Researcher: The target is dihydrofolate reductase from Paraphotobacterium marinum, the enzyme that reduces dihydrofolate to tetrahydrofolate. The site is mostly surface loops, with neighbouring strand and helix residues, and the binder is a 125-residue nanobody.

The target sequence is: MKLSMIAAMSSNNVIGLENKMPWHLPEDFKWFRKHTLGKPVLMGKNTFLSIGKPLPNRQNLVLTNSKDFFHIGVEAFNSFDNAIDAYKNASEIMIIGGAKVYEEHIDKVDTLYLTKVNAYLDGDAFFPEVDKDKWRTEFTKTFKANDSNQYDLDFLF

The starting nanobody is: QVQLVESGGGSVQAGGSLRLSCAASGSISRITHVGWFRQAPGKEREGVAALTVFGGRTYYADSVKGRFTVSLDNAKNTVYLQMNSLKPEDTALYYCAALIETKDGEEYFVLDTYWGQGTQVTVSA

Here is the predicted structure of the unmutated complex.
């Protein structure tokens, strides 16, 4: 079973501001869907609340200690290990945020799917620094800004 | 179109048991989750129990763990809620819900929640 993270971040590692992504980039959404569709996705409670409803055609796993968290279409876990064990027979589990979940578990994952938004942006949530001595880029694709996507993007894994 | 019909509600004394049923019918293409919610007078609707169709996983509100059991009969498209050791605070209108995937274009899916009309459970002291 492969454990992976997927995130979009600015040049200064911003992944969010006030519980929202500080951009609207349809091309990044296509990349996200491509790599998560059909897989268990694991997220923190605030990330789920920001999305607002379960992501379709994916098993939605939420890490929370909240006893009153109950949402149809979501399986809540109070520990990372229990969530992973519940889906140990899956081929890949995709961690989709937020910042605390990324920071706490980045050393446990096999693959990072990163979108670099080529801009410096204000934010209050960040992706952890990636140790270049421990990680190797296997794929890179550049996408130029256009009318629908305000920023240049680099897709890496 | 999906229809959800609950049955099995009624009145019972504290310590008793009831079994609720929720029959799903209609154009059932892909139900991904089913569950039970309840609403007591003067309170907001709350989740009670749910079951993931793929894998058969169940999860429960803390207030009902160990007392309630959700289950599914795939052959009948029927969800059950077995309620044991009932307490007066379990009195509520109980709703069945289903989360259904539908296609939105060739490559995208949308999840919609369908609700039953509810069945009353009343637990006397």
């Amino acid at each position: 079973m492969k454990l992976s993270m997927i995130a979009a971040m600015s040049s200064n590692n911003v992944i969010g501001l006030e519980n929202k992504m500080p951009w609207h980039l349809p091309e990044d959404f296509k990349w996200f869907r491509k790599h998560t569709l059909g897989k268990p996705v694991l997220m923190g409670k605030n990330t789920f609340l920001s999305i607002g409803k379960p992501l379709p055609n994916r098993q939605n796993l939420v890490l929370t200690n909240s006893k009153d968290f109950f949402h149809i279409g979501v399986e809540a876990f109070n520990s990372f290990d229990n969530a992973i064990d519940a889906y140990k027979n899956a081929s890949e589990i995709m961690i989709i945020g937020g910042a605390k979940v990324y920071e706490e578990h980045i050393d446990k994952v096999d693959t990072l799917y990163l979108t670099k938004v080529n801009a410096y942006l204000d934010g209050d949530a960040f992706f952890p620094e990636v140790d270049k001595d421990k990680w190797r880029t296997e794929f890179t694709k550049t996408f130029k800004a256009n009318d629908s996507n305000q920023y240049d993007l680099d897709f890496l894994f | 179109q999906v229809q959800l019909v609950e049955s099995g509600g009624g009145s019972v004394q504290a310590g008793g048991s009831l079994r609720l049923s929720c029959a799903a019918s209609g154009s059932i293409s892909r139900i991904t989750h089913v569950g039970w919610f309840r609403q007591a007078p003067g309170k907001e609707r709350e989740g009670v129990a749910a079951l993931t169709v793929f894998g058969g996983r169940t999860y429960y509100a803390d207030s009902v763990k160990g007392r309630f059991t959700v289950s599914l009969d795939n052959a009948k498209n029927t969800v059950y809620l077995q309620m044991n050791s009932l307490k007066p605070e379990d009195t509520a209108l109980y709703y069945c819900a289903a989360l259904i995937e539908t296609k939105d274009g060739e490559e995208y899916f949308v999840l919609d929640t369908y609700w039953g009309q509810g069945t009353q459970v009343t637990v006397s002291a």

How do they fit together?

Modeller: The structures are predictions, and every change in binding is computed from them rather than measured. Numbering runs sequentially along each chain, with no antibody scheme.

The binder's H33 in CDR1, F37 in the framework, A50 and Y59 in CDR2, and L99 in CDR3 gather around the target loop from F70 to V74. Binder R57 forms a salt bridge with target E75 and lies against Y87. Further along CDR3, E101, F109 and L111 meet a second target loop carrying P54, P56 and N57, while binder Y108 rests on target R33.

Researcher: If we swap in F109V in CDR3, does the binder hold onto the target any differently?

Modeller: Yes, it is predicted to hold on better. Phenylalanine lies against target P56 and N57, whereas valine keeps only the proline contact. A compact nonpolar side chain plausibly suits the proline ring, though the contacts alone don't explain the gain. This mutant becomes the template, the design on which further substitutions are made and judged.

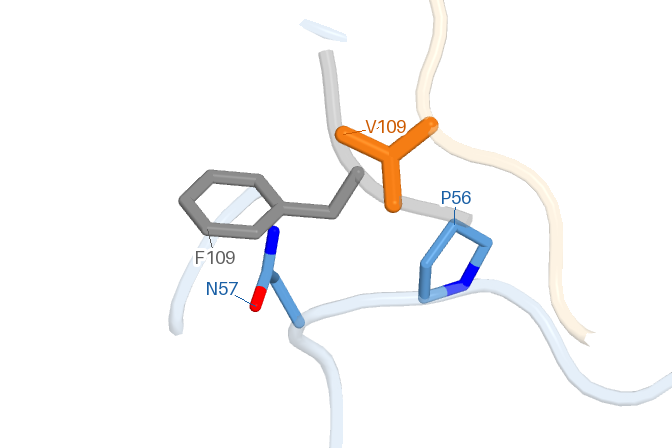
F109V is shown with the old side chain in gray, the new one in orange, and target P56 and N57 in blue. In every panel, a dashed line is a polar contact in that particular model; some don't hold up in repeat predictions, and the text doesn't count them.

Researcher: Does V109T, at the same position, favour or disfavour binding?

Modeller: It disfavours binding in the model. Threonine has much the same shape as valine, with a hydroxyl replacing one methyl group. It forms a hydrogen bond to target N57 but gives up the packing against P56, which suggests that the nonpolar contact is worth more here. The template keeps valine.

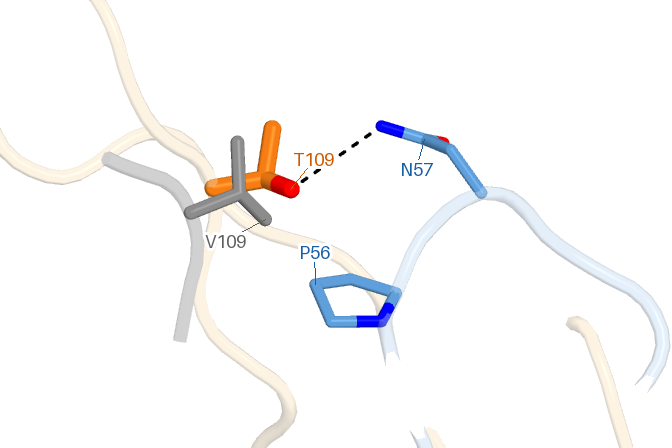
V109T is shown beside target P56 and N57.

Researcher: Would E107Y, also in CDR3, hurt the binder's grip?

Modeller: Yes, it is expected to weaken binding. The glutamate only grazes target R33, and tyrosine finds no stable partner, although binder Y59 gains a hydrogen bond to the backbone of target V74. One possible cause is the loss of a negative charge near the positive R33, since charges attract even without close contact. E107 stays.

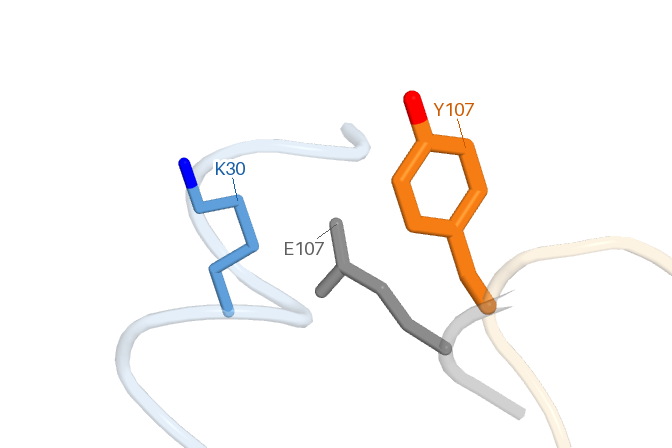
E107Y is shown with target K30.

Researcher: I'm thinking about K103R in CDR3. Is it worth it?

Modeller: Not for binding; little change is expected. Both side chains are positive, and neither makes lasting contact with the target. Elsewhere, binder Y59 gains a hydrogen bond to the target's V74 backbone and binder E107 a salt bridge with target K30, but these bring no clear benefit. The template keeps lysine.

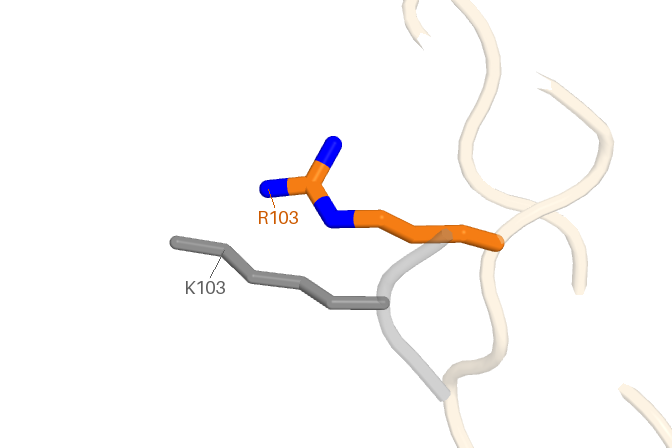
K103R is shown with no target residue close enough to be drawn.

Researcher: Does the V109A mutant lose affinity for the target?

Modeller: Yes, predicted affinity falls. Valine sits against target P56, while alanine's lone methyl group hardly reaches it, so alanine is probably too short to cover the ring. A new hydrogen bond from binder R57 to the backbone of target A86 does not make up the difference. Valine remains.

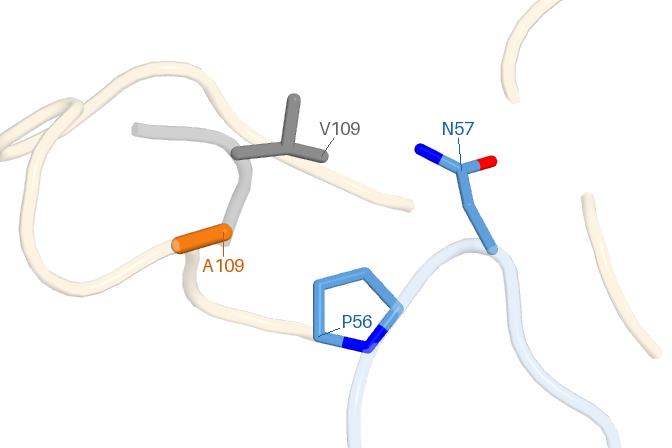
V109A is shown next to target P56 and N57.

Researcher: Predict the consequence of R57L, in the binder's CDR2, for target engagement.

Modeller: Engagement is predicted to be far weaker. In the template, this arginine lies against target E75 and Y87, forming a salt bridge with the first and a hydrogen bond with the second. With leucine, the binder cannot be placed reliably on the target, so there are no new contacts to interpret. Leucine's side chain can make neither polar interaction, which suggests they help anchor the binder. R57 is kept.

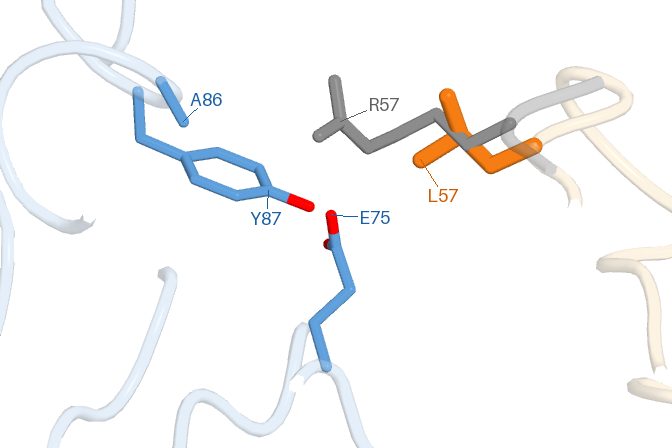
R57L is shown with target E75, A86 and Y87.

Researcher: If we put T52I into CDR2, does the binder's hold change?

Modeller: Yes, the modelled hold improves. Threonine has no consistent contact with the target, whereas isoleucine rests against target E75, perhaps along the carbon portion of its side chain. Binder Y59 also gains hydrogen bonds to the backbone of target H71 and V74. The benefit could come from the direct packing or from CDR2 settling differently. The template now carries I52 as well as V109.

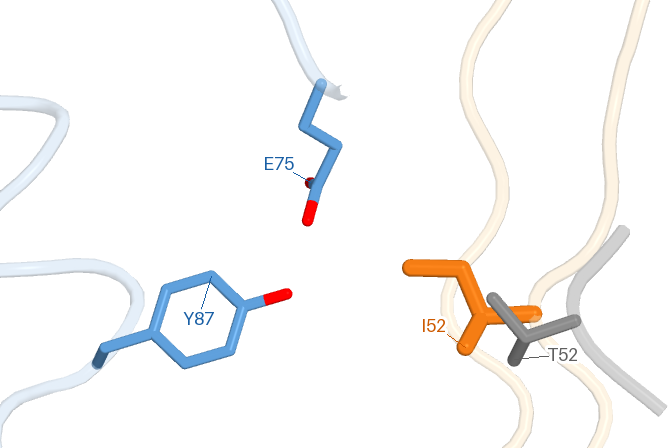
T52I is shown near target E75 and Y87.

Researcher: Comment on whether G55N, in the same loop, favours or disfavours binding.

Modeller: It is predicted to favour binding. Glycine makes no regular contact, while asparagine's amide forms a hydrogen bond with target Y87. The surroundings shift too: binder R57 gains packing against target E75, and framework D62 meets target K67. In exchange, binder A50 loses its contact with target F70, I52 its packing on E75, and R57 its hydrogen bond to Y87.

Asparagine seems to take over as the tyrosine's polar partner, though that bond may not account for the whole gain. N55 joins the template.

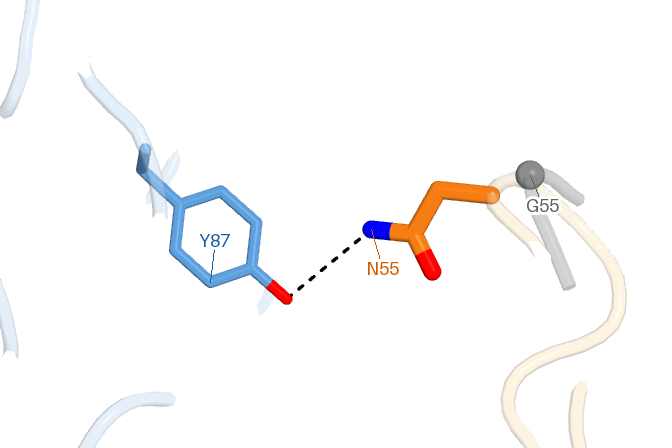
G55N is shown beside target Y87.

Researcher: Would V110L in CDR3 hurt the grip on the target?

Modeller: No, predicted binding holds steady. Valine only brushes target P56, and the longer leucine makes no persistent contact. There seems to be little at stake for either side chain, and the template keeps V110.

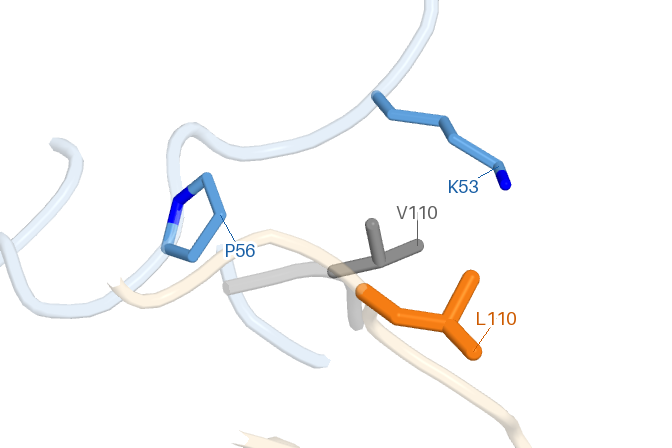
V110L is shown with target K53 and P56.

Researcher: What about R57H in the binder? Is that worth making?

Modeller: Probably not; binding is predicted to fall. Histidine forms hydrogen bonds with target E75 and Y87 and still lies against Y87, but arginine's salt bridge and packing with E75 are gone. Histidine is shorter and mostly uncharged at neutral pH. Taken with the leucine result, this suggests that hydrogen bonds only partly replace a long, positively charged side chain. Arginine stays.

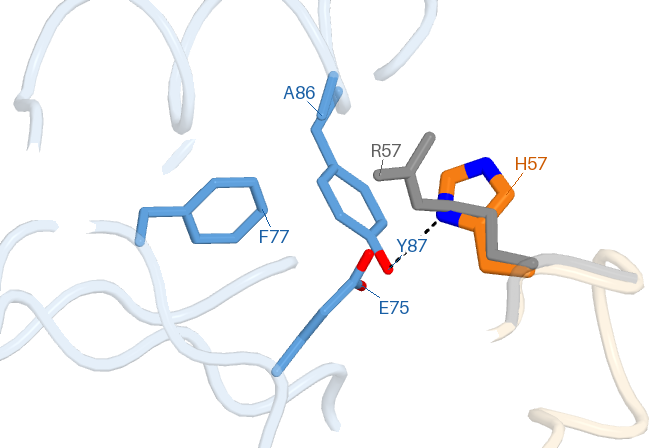
R57H is shown among target E75, F77, A86 and Y87.

Researcher: Does L99M, near the start of CDR3, cost any affinity?

Modeller: No, computed affinity is about the same. Leucine sits against target I72. The flexible methionine keeps that contact and also reaches target P54 and G73, while binder A50 regains its contact with target F70. Both side chains are hydrophobic and appear to serve equally well, so touching more residues need not mean binding better. The template keeps leucine.

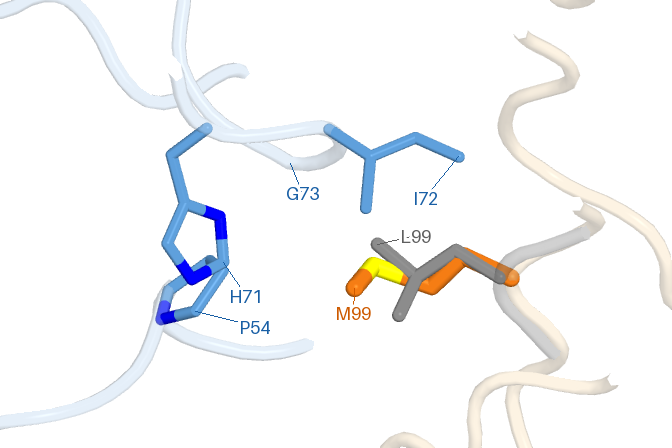
L99M is shown with target P54, H71, I72 and G73.

Researcher: What do you predict for target engagement with L99E?

Modeller: Much weaker engagement is expected. Glutamate still touches target I72, as leucine does, but it brings a charge against a hydrophobic side chain. The likely cost is stripping water from the carboxylate without giving it a partner. Packing is also lost elsewhere, between binder R57 and target E75 and between binder E101 and target N57. L99 is retained.

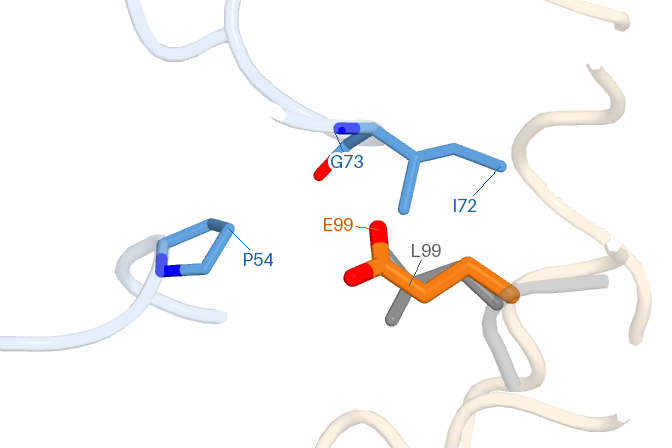
L99E is shown beside target P54, I72 and G73.

Researcher: If we swap in L111I in CDR3, does the binder hold on any differently?

Modeller: Not really; the prediction is much as before. Leucine lies against target P54 and P56, whereas isoleucine, which branches closer to the backbone, has no settled contact. Binder E101 also loses its packing against target N57. The contacts don't explain why these losses cost so little. The template keeps L111.

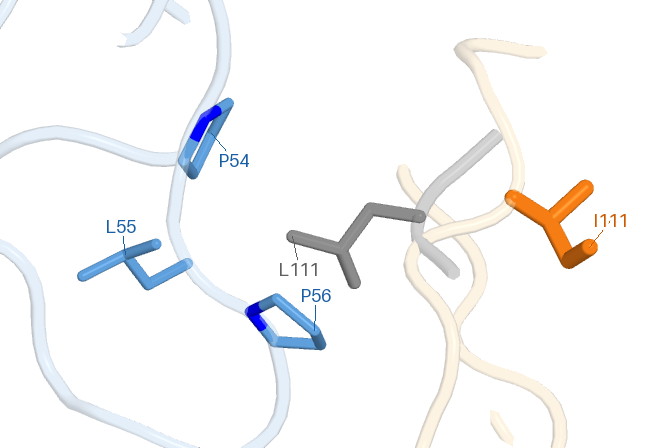
L111I is shown with target P54, L55 and P56.

Researcher: And does L111V favour or disfavour binding?

Modeller: It does neither, according to the model. The shorter valine keeps the contact with target P56, loses P54, and makes a backbone hydrogen bond to target K53. Along with the isoleucine result, this suggests that the position tolerates different branched nonpolar side chains. The template is unchanged.

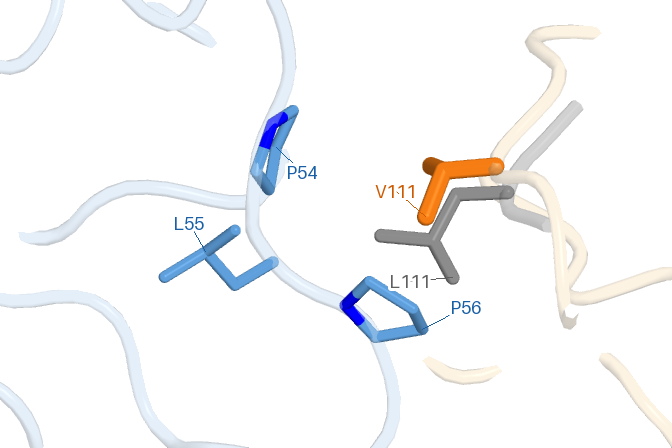
L111V is shown next to target P54, L55 and P56.

Researcher: Would V109Y hurt the binder's grip?

Modeller: No, binding is expected to stay about level. Tyrosine keeps valine's contact with target P56 and extends to L37 and N57, while binder R57 gains packing against target A86. Bulk alone is therefore unlikely to explain why phenylalanine fares worse than valine, although that comparison uses an earlier template. With no clear gain, valine stays.

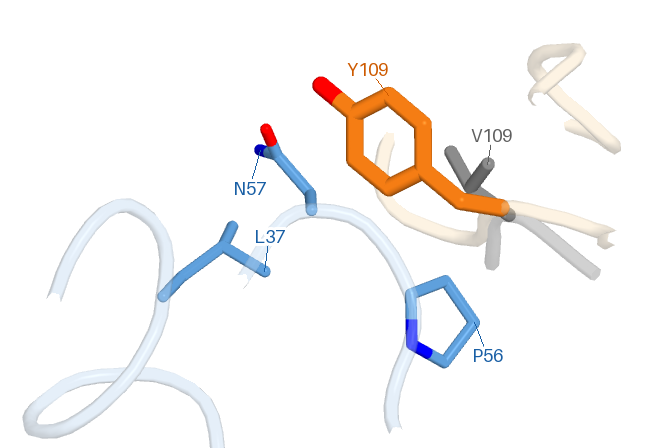
V109Y is shown with target L37, P56 and N57.

Researcher: Which design comes out best overall?

Modeller: The template carrying F109V, T52I and G55N. It is predicted to bind far better than the starting nanobody, with moderate confidence in the modelled interface.

Its sequence is: QVQLVESGGGSVQAGGSLRLSCAASGSISRITHVGWFRQAPGKEREGVAALIVFNGRTYYADSVKGRFTVSLDNAKNTVYLQMNSLKPEDTALYYCAALIETKDGEEYVVLDTYWGQGTQVTVSA

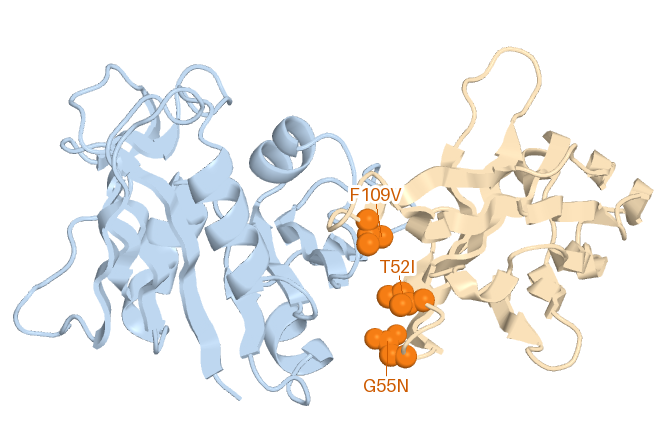
The whole final complex is shown with the target in pale blue, the binder in pale orange, and the side chains changed by T52I, G55N and F109V as orange spheres.

Researcher: So what does this target want from a binder?

Modeller: The predictions favour nonpolar cover for its two loops and specific polar partners for E75 and Y87. Binder position 57 does best with arginine, which pairs with target E75, alongside an asparagine at 55 that bonds to target Y87. Isoleucine is favoured at 52, although its direct contact does not persist in the final design.

Against target I72, position 99 calls for a hydrophobic side chain such as leucine or methionine. Binder H33, F37 and Y59 also line that loop, and E101 bonds to the backbone of target N57, but these four are untested by substitution. Position 109 needs enough nonpolar surface to sit against target P56: valine serves, and tyrosine does about as well. The conservative substitutions at 103, 110 and 111 make little difference.

Above all, the predictions argue against leucine at 57 and glutamate at 99. They also disfavour histidine at 57, tyrosine in place of E107, and alanine, threonine or the original phenylalanine at 109.